# Reading a nanobody interface on an IPExxxVDY family protein

The surface in question is formed by a helix and a neighbouring strand near the end of the target chain, with a second helix contributing at the edge. An aromatic side chain, several lysines and a run of polar groups give it its character. The target is an IPExxxVDY family protein from Psychroflexus, possibly one domain of it, and the binder is a nanobody. Everything said here about structure and binding is computed, not measured in a laboratory.

Target sequence: MKKNKLVLEQVVSTDFLLIGINASTEMYQLAYYINKKVNINFKRAERDIDFYYANAIALYQWYEYYSKDLQSKVYFVANKSYSKETNMNSTGNLFAENNKEELKLRYLIPEFKNVDYFIKVEETTLDQINYKSLLFQLNTIKQISTAYQIDIQKLKTPENLIFY

Starting binder sequence: QVKLQESGGGLVQPGESLTLSCAVSVRDFSDYALGWYRQAPGKQREMVASIFGDGLIDYLDSVKGRFTVSRDNTKNTVKLQMNSLKPEDTAIYYCNALDLDKPPNKRYWGQGTQVTVSS

The two are predicted to dock like this:
């Protein structure tokens, strides 16, 4: 029996906490309210997350904080962004003026289109963090409609939540 | 189905006290965050006090030191002790339960109880 493979799969599957947030406020305002309510001090990242699509680029806003208590990084990231699309007609359309800019709604994590923002806590498991305390605090923020734990086993593209 | 029933509201004079109580009909009461919200005429509903577990408590700033929220997990009740009441505390007070164990963490509301502080 290959016990080493099973152990590695368990470690990878439980190495971060993911929280989905529904809120209609601007992201910078929400970061302010979270910082006031929760013992976290999110700072705006210097560069957005560049996400390349076949004919478009979307930029996702994000914030970061290092928690000394958890000895890990905490991220606050937008799931939604608009991208500029270049409409490539079929062969034969050489005029740039026939291409109209279109704004297309893109998702950092497309399988969770209902989520407006994520909070990610690195290098922790559900039994190593009192995540219900964090959920309690987030859900007392007036501007948050709901905040809930996301089962990371349902992620199809977890690599999209790797931040530098 | 989750049902919440408030009691204990009434008319009092400034400086007096009231105790609100809420009976919550759920199976896993300890998994819920419980709280009190209030709504004055013409205003939006606001959180007054919330409690989860043994010691996670949050208060509206204007009621800190005057109001105390508590829960009894054996009777499935949450209480709000309101001391030093002021006319601005006049509102309908609603009991709230939030299921933190099951996404998407649905909220449940009682029908409300009137608190009136006459000057």
């Amino acid at each position: 029996m290959k016990k080493n493979k099973l152990v590695l799969e368990q470690v990878v599957s439980t190495d971060f906490l993911l929280i989905g947030i529904n809120a209609s406020t601007e992201m910078y305002q929400l970061a302010y309210y979270i910082n006031k309510k929760v013992n976290i001090n999110f700072k705006r990242a210097e560069r957005d997350i560049d996400f390349y699509y076949a004919n478009a680029i979307a930029l996702y806003q994000w914030y970061e904080y290092y928690s000394k208590d958890l000895q890990s990084k905490v991220y606050f990231v937008a799931n939604k962004s608009y991208s500029k699309e270049t409409n490539m007609n079929s062969t034969g359309n050489l005029f740039a003026e026939n291409n109209k800019e279109e704004l297309k709604l893109r998702y950092l994590i497309p399988e969770f289109k209902n989520v407006d923002y994520f909070i990610k806590v690195e290098e922790t498991t559900l039994d190593q963090i009192n995540y219900k305390s964090l959920l309690f605090q987030l859900n007392t923020i007036k501007q948050i409609s709901t905040a809930y734990q996301i089962d990371i086993q349902k992620l199809k593209t977890p690599e999209n939540l790797i931040f530098y | 189905q989750v049902k919440l029933q408030e009691s204990g509201g009434g008319l009092v004079q400034p400086g007096e006290s009231l105790t609100l109580s809420c009976a919550v009909s759920v199976r896993d009461f300890s998994d819920y965050a419980l709280g009190w919200y209030r709504q004055a005429p013409g205003k939006q509903r606001e959180m007054v006090a919330s409690i989860f577990g043994d010691g996670l408590i949050d208060y509206l700033d204007s009621v800190k030191g005057r109001f105390t929220v508590s829960r009894d997990n054996t009777k499935n009740t949450v209480k709000l002790q309101m001391n030093s009441l002021k006319p601005e505390d006049t509102a309908i007070y609603y009991c709230n339960a939030l299921d933190l164990d099951k996404p998407p963490n649905k909220r449940y509301w009682g029908q409300g109880t009137q608190v009136t502080v006459s000057s």

Residues are numbered sequentially along each chain as shown, not by an antibody scheme. In the starting model, CDR2 and CDR3 do most of the work. Binder Ala33, Ser50, Phe52, Leu56 and Leu100 gather around target Phe136, while Asp58 and Asp101 pair with target Lys37 and Lys132. Further along CDR3, Pro103, Pro104 and Asn105 meet the strand at target Thr146 and Tyr148.

## 1. F52D/G53S/N105V

Q: Would the F52D/G53S/N105V variant be a stronger or a weaker candidate for binding the target?

A: Much weaker, the model predicts, so the starting design remains the best design so far. Phe52 in CDR2 lies against target Lys132 and Phe136, and Asn105 in CDR3 touches target Tyr148; Gly53 has no lasting contact. The variant yields no dependable placement, so its new contacts cannot be read. One possible reason is charge: Asp52 adds another acid to a loop that already holds Asp58.

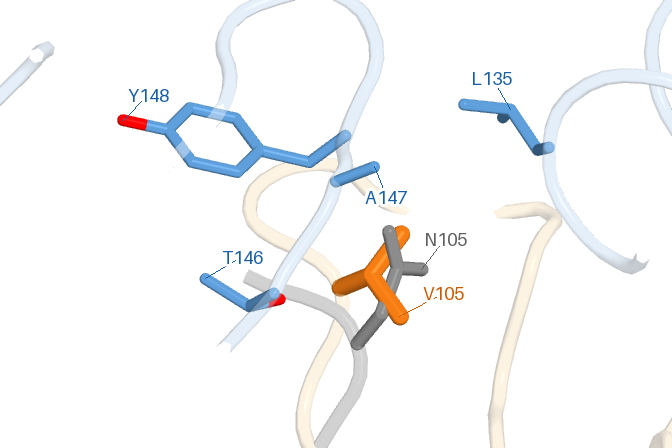
Close-up of N105V, with the old side chain gray, the new one orange, and target Leu135, Thr146, Ala147 and Tyr148 blue. Only one of the repeated predictions is pictured each time, with dashes for its possible hydrogen bonds; the text counts only contacts that most of the models share.

## 2. D58V/N105V

Q: Rank D58V/N105V against the best design so far: which binds the target more strongly?

A: The reference, by a wide predicted margin; it is kept. Asp58 in CDR2 forms a salt bridge with target Lys37 and a hydrogen bond to target Thr140. Valine can make neither with its side chain, which may be part of the problem while Phe52 is in place. Asn105, which meets target Tyr148, changes too, so the blame cannot be divided.

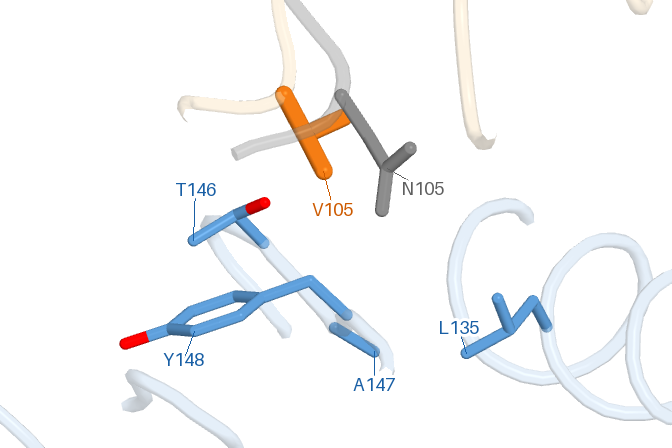
N105V laid onto the earlier design's pose, with target Leu135, Thr146, Ala147 and Tyr148.

## 3. D28G/D58T/N105S

Q: Can you please tell me, is the D28G/D58T/N105S variant better, worse, or the same as the best design so far for binding the target?

A: Far worse, by prediction, and nothing is carried forward. Asp28 in CDR1 has no steady contact to lose. Asp58 again gives up its charge, and with it the salt bridge to target Lys37; threonine is polar but neutral, which may not be enough here. Ser105 is smaller than the Asn that touches target Tyr148. The model cannot settle on a binding arrangement, so these effects stay entangled.

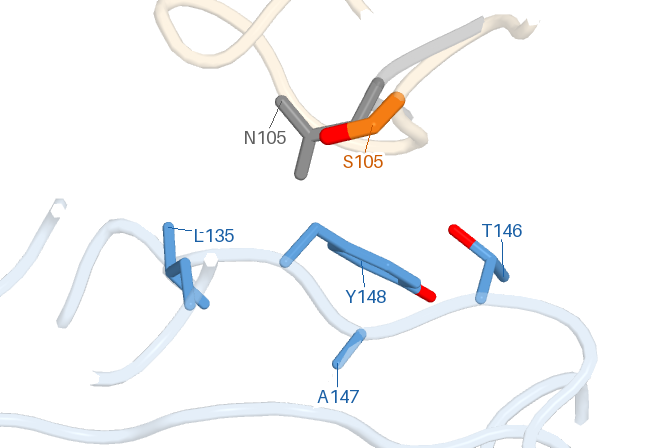
N105S laid onto the earlier design's pose, with target Leu135, Thr146, Ala147 and Tyr148.

## 4. D31E/K102V

Q: Will D31E/K102V let the binder engage the target more strongly?

A: No, about as strongly, according to the prediction; the best design so far stays unchanged. Asp31 in CDR1 only grazes target Lys132, whereas the longer Glu31 forms a salt bridge with it. Lys102 in CDR3 has no steady contact, and neither does Val102. Pro104 also gains contact with target Tyr148. A new salt bridge at the rim, it seems, need not bring a predicted gain.

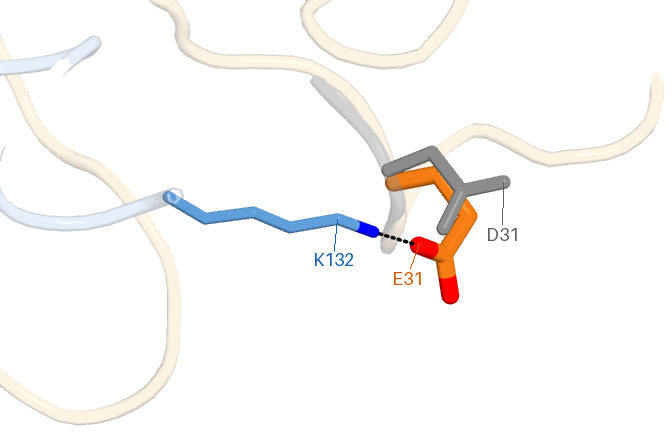
Close-up of D31E with target Lys132.

## 5. D58V/P103R

Q: Pick the right word for the D58V/P103R variant's binding: stronger or weaker?

A: Weaker, and by a large predicted margin, so the reference is retained. Val58 cannot replace the salt bridge to target Lys37, a loss that may matter in this setting. Pro103, in CDR3, rests against target Tyr148; arginine there is longer and charged. With no trustworthy placement for the variant, there is no telling what Arg103 would touch, or which change does the harm.

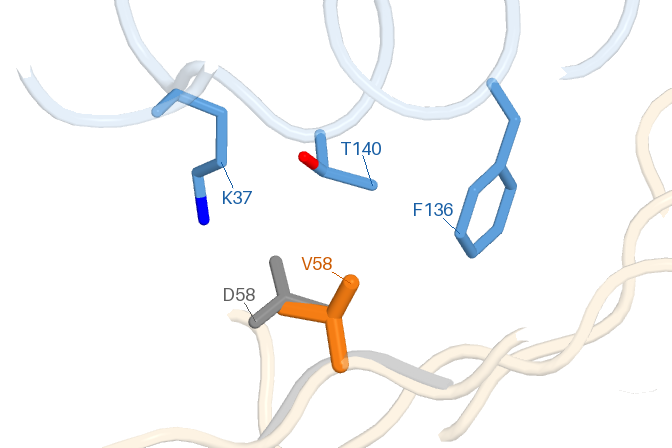
D58V laid onto the earlier design's pose, with target Lys37, Phe136 and Thr140.

## 6. L56I/D101W/P104V

Q: I'd be much obliged if you could tell me whether L56I/D101W/P104V improves the affinity of this binder for the target.

A: No, predicted affinity drops sharply, and the best design so far is untouched. Leu56 in CDR2 meets target Ser133 and Phe136. In CDR3, Asp101 forms a salt bridge with target Lys132, and the backbone of Pro104 hydrogen-bonds to target Thr146. The clearest chemical loss is at 101, where neutral tryptophan cannot pair with the lysine. That is an inference, since all three positions change at once and the pose is lost.

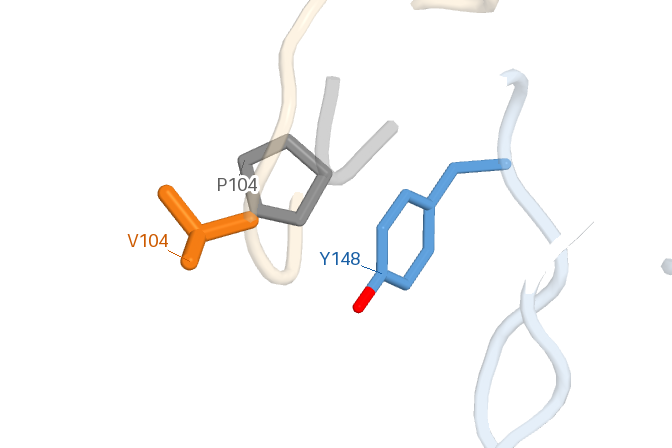
P104V laid onto the earlier design's pose, with target Tyr148.

## 7. F52D/N105T

Q: Would the F52D/N105T variant be a stronger or a weaker candidate for binding the target?

A: Weaker, it seems, and greatly so; the reference stands. Asp52 replaces the aromatic ring that lies against target Lys132 and Phe136, and Thr105 replaces the Asn beside target Tyr148. As in the first variant, Asp52 joins Asp58 in CDR2, and the added negative charge may be unwelcome. No reliable arrangement emerges to test that idea, and Thr105 may contribute as well.

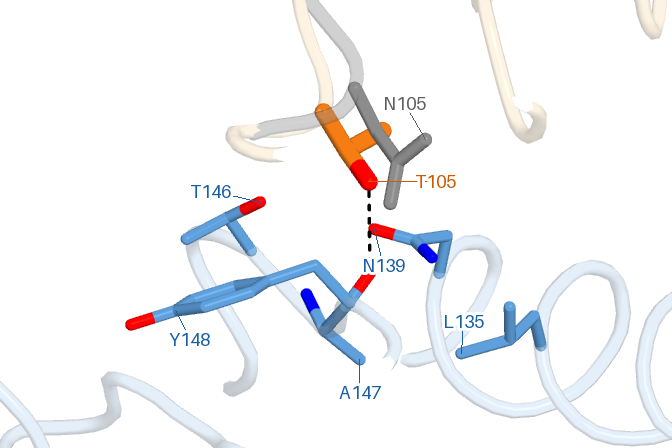
Close-up of N105T with target Leu135, Asn139, Thr146, Ala147 and Tyr148.

## 8. S50E/D58E

Q: Rank S50E/D58E against the best design so far: which binds the target more strongly?

A: The reference is predicted to bind far more strongly, and it is kept. Glu58 retains the negative charge that pairs with target Lys37, but on a longer side chain. Ser50, also in CDR2, is a small residue against target Phe136; glutamate is bulkier and charged, which probably suits that spot poorly. The modelled interface is not dependable, and the two changes are not separated.

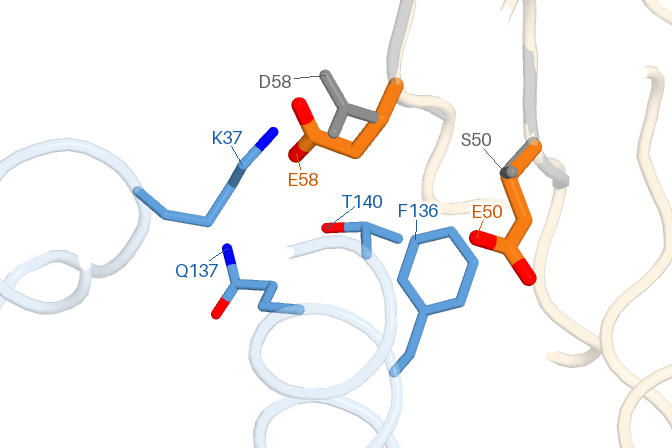
S50E and D58E laid onto the earlier design's pose, with target Lys37, Phe136, Gln137 and Thr140.

## 9. D58Q/N105L/R107Q

Q: Can you please tell me, is the D58Q/N105L/R107Q variant better, worse, or the same as the best design so far for binding the target?

A: Much worse, the prediction says, so no change is adopted. Gln58 is polar but lacks the charge for a salt bridge with target Lys37. Leu105 replaces the polar Asn at target Tyr148. Arg107, in CDR3, uses its side chain to hydrogen-bond to the backbone of target Asn139, and glutamine is shorter, so it may not reach. The binding pose is uncertain, and any of the three could be responsible.

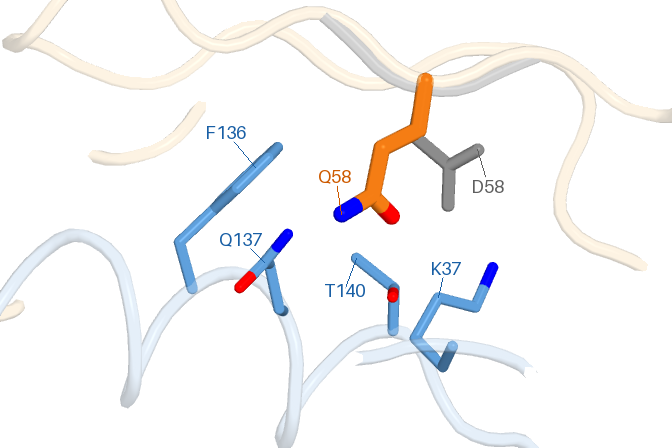
D58Q laid onto the earlier design's pose, with target Lys37, Phe136, Gln137 and Thr140.

## 10. F52D/D58V

Q: Will F52D/D58V let the binder engage the target more strongly?

A: Yes, far more strongly, by prediction. This variant becomes the best design so far, carrying Asp52 and Val58 forward. Asp52 still touches target Phe136 but leaves Lys132. Val58 gives up the salt bridge to target Lys37 and instead contacts Phe136 and Thr140. Leu56 keeps Phe136 while trading target Ser133 for Gln137. A nonpolar Val58 beside the aromatic ring may help, but the two changes arrive together, and each appears in failed variants with other partners.

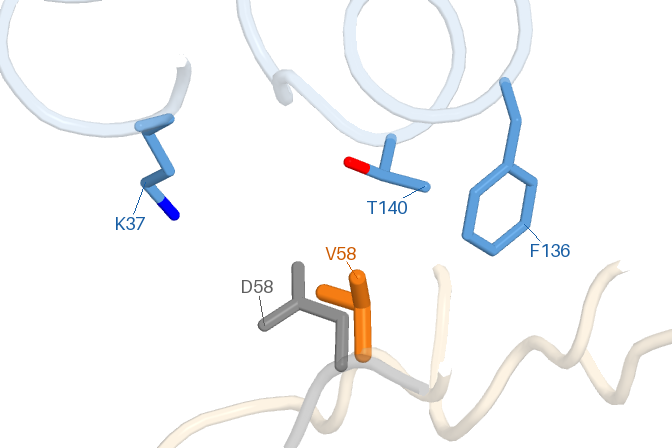
Close-up of D58V with target Lys37, Phe136 and Thr140.

## 11. D52Y/L56N/L100Y

Q: Pick the right word for the D52Y/L56N/L100Y variant's binding: stronger or weaker?

A: Weaker, with a large predicted loss; Asp52 and Val58 stay in the reference. All three positions face target Phe136. Leu56 also touches target Gln137, and Leu100, in CDR3, reaches target Lys132 and Leu135. Replacing Leu56 with polar asparagine likely costs nonpolar contact. The two tyrosines are bulkier than what they replace, and the model finds no firm placement from which to apportion the damage.

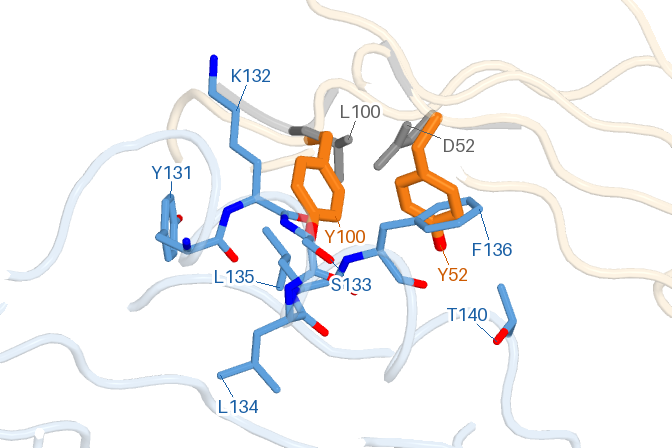
D52Y and L100Y laid onto the earlier design's pose, with target residues including Lys132, Leu135, Phe136 and Thr140.

## 12. D31T/S50T/I51E

Q: I'd be much obliged if you could tell me whether D31T/S50T/I51E improves the affinity of this binder for the target.

A: No, predicted affinity is steady, and the best design so far is retained. In that design Asp31 forms a salt bridge with target Lys132; Thr31 has no steady contact. Thr50 keeps Ser50's place against target Phe136, and position 51 makes only marginal contact with that ring before and after. Threonine is still small, which may be why position 50 accepts it. The lost salt bridge appears to cost little overall.

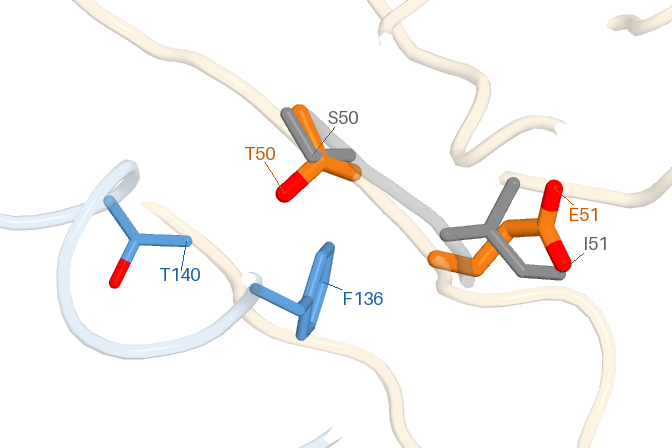
Close-up of S50T and I51E with target Phe136 and Thr140.

## 13. D31T/D101E/N105R

Q: Would the D31T/D101E/N105R variant be a stronger or a weaker candidate for binding the target?

A: Far weaker, the model expects, so the reference does not move. Asp101 both touches and forms a salt bridge with target Lys132; Glu101 keeps the charge but is longer. Asn105 contacts target Tyr148, and its side chain hydrogen-bonds to the backbone of target Gln149. Arginine is much larger and charged, perhaps too much so for that place. The interface cannot be modelled with confidence, so D101E remains a suspect too.

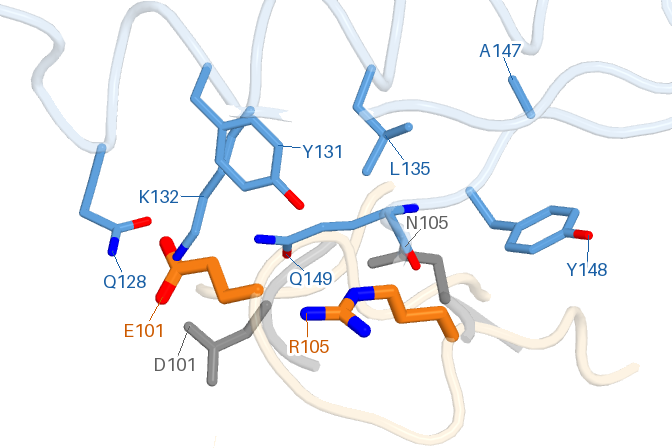
D101E and N105R laid onto the earlier design's pose, with target residues including Lys132, Tyr148 and Gln149.

## 14. D31E/P103R/N105V

Q: Rank D31E/P103R/N105V against the best design so far: which binds the target more strongly?

A: The variant, with a plain predicted improvement. It becomes the new reference, adding Glu31, Arg103 and Val105. Arg103 keeps Pro103's contact with target Gln149 and adds a hydrogen bond to it, a likely benefit of a long polar side chain. Val105 still meets target Tyr148 but loses the hydrogen bond to the backbone of Gln149. Glu31 and Leu100 both let go of target Lys132, while Pro104 gains Tyr148. No single change can claim the credit.

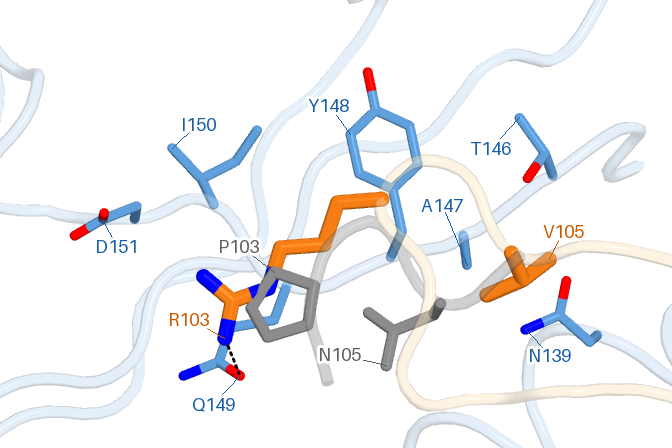
Close-up of P103R and N105V with target residues including Asn139, Tyr148 and Gln149.

## 15. D52L/R103Q

Q: Can you please tell me, is the D52L/R103Q variant better, worse, or the same as the best design so far for binding the target?

A: Worse, by prediction, so Asp52 and Arg103 remain. Leu52 keeps target Phe136 and adds Ser133. Gln103 touches target Tyr148 and Gln149, and its side chain hydrogen-bonds to the backbone of Gln149. On paper the interface loses little, so the contacts do not explain the decline, nor do they show which change causes it.

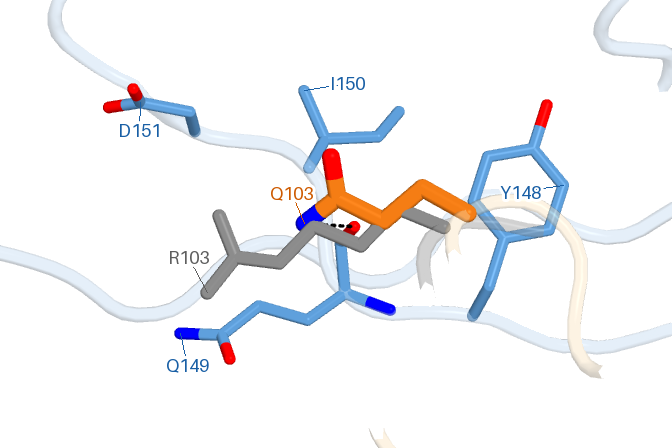
Close-up of R103Q with target Tyr148, Gln149, Ile150 and Asp151.

## 16. V58D/D101T/V105N

Q: Will V58D/D101T/V105N let the binder engage the target more strongly?

A: No, far less strongly, the model predicts; the best design so far is kept. Val58 touches target Phe136 and Thr140, Asp101 holds its salt bridge with target Lys132, and Val105 meets target Tyr148. Asp58 and Asn105 are the original residues, but Asp58 now sits in the same loop as Asp52, and that extra negative charge may be harmful. Thr101 also forfeits the salt bridge. The pose is unreliable, so the causes stay mixed.

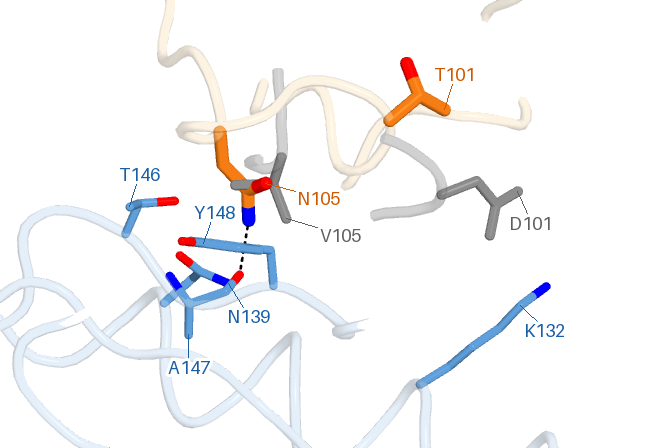
Close-up of D101T and V105N with target Lys132, Asn139, Thr146, Ala147 and Tyr148.

## 17. D52Q/L56I

Q: Pick the right word for the D52Q/L56I variant's binding: stronger or weaker?

A: Weaker, by a wide predicted margin, and the reference is retained. Gln52 still touches target Phe136, as Asp52 does. Ile56 also keeps Phe136 but loses target Gln137, while Arg103 gains a side-chain hydrogen bond to the backbone of target Gln149. These modest shifts do not account for so large a fall, and the two changes are not tested apart.

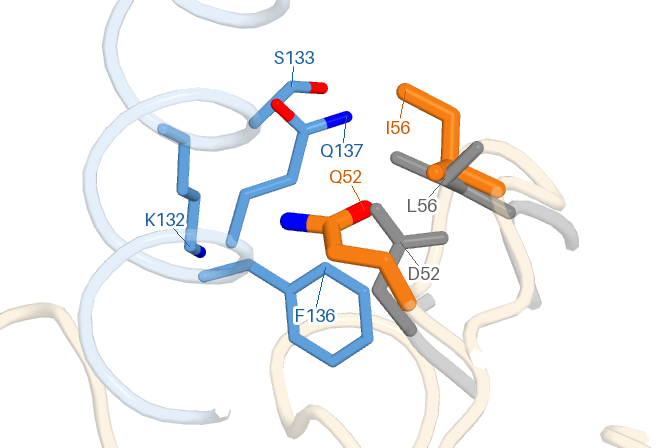
Close-up of D52Q and L56I with target Lys132, Ser133, Phe136 and Gln137.

## The overall best design

The strongest predicted binder is the D31E/P103R/N105V variant built on F52D/D58V. It differs from the start at those five positions and is predicted to bind far more strongly.

Final binder sequence: QVKLQESGGGLVQPGESLTLSCAVSVRDFSEYALGWYRQAPGKQREMVASIDGDGLIVYLDSVKGRFTVSRDNTKNTVKLQMNSLKPEDTAIYYCNALDLDKRPVKRYWGQGTQVTVSS

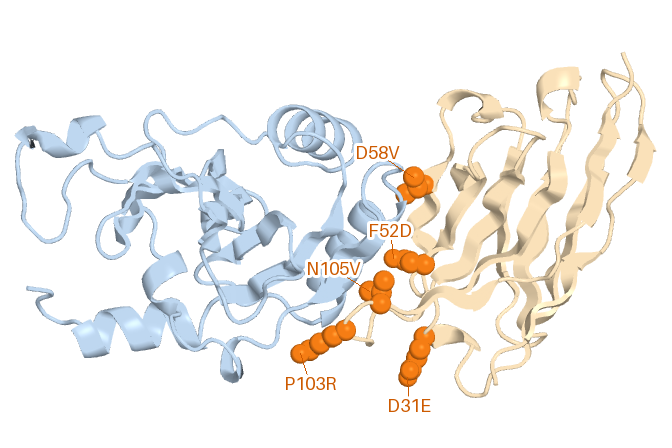
The whole final complex, with the target pale blue, the binder pale orange, and the side chains that differ from the start as orange spheres.

## What this target wants from a binder

The predictions favor a CDR2 and CDR3 surface built around target Phe136. Leucine suits position 56: isoleucine and asparagine appear there only in much weaker variants, though always with other changes. Leu100 also belongs to this group, and its one replacement, tyrosine, fails in company. Position 50 should stay small; threonine is tolerated, while glutamate appears in a failure.

Positions 52 and 58 are best treated as a pair. Asp52 with Val58 is favored, whereas Asp52 with Asp58 fails each time, as does Phe52 with any replacement of Asp58. Other changes accompany all those failures, so excess negative charge is only a plausible explanation for the first group.

For target Lys132, the predictions favor aspartate at 101. Tryptophan, threonine and even glutamate appear there only in much weaker variants, again never alone. A second acid at 31 seems optional, since its salt bridge comes and goes without a matching change in predicted binding.

Along the strand, Arg103 for target Gln149 and Val105 for Tyr148 work together in the best design, beside Pro104. Both depend on context, having failed in earlier combinations, and arginine at 105 is best avoided. Arg107, which holds the backbone of target Asn139, is worth keeping, though its only replacement is tested alongside others. The broader lesson is to judge a side chain by its neighbours as well as by the contact it makes.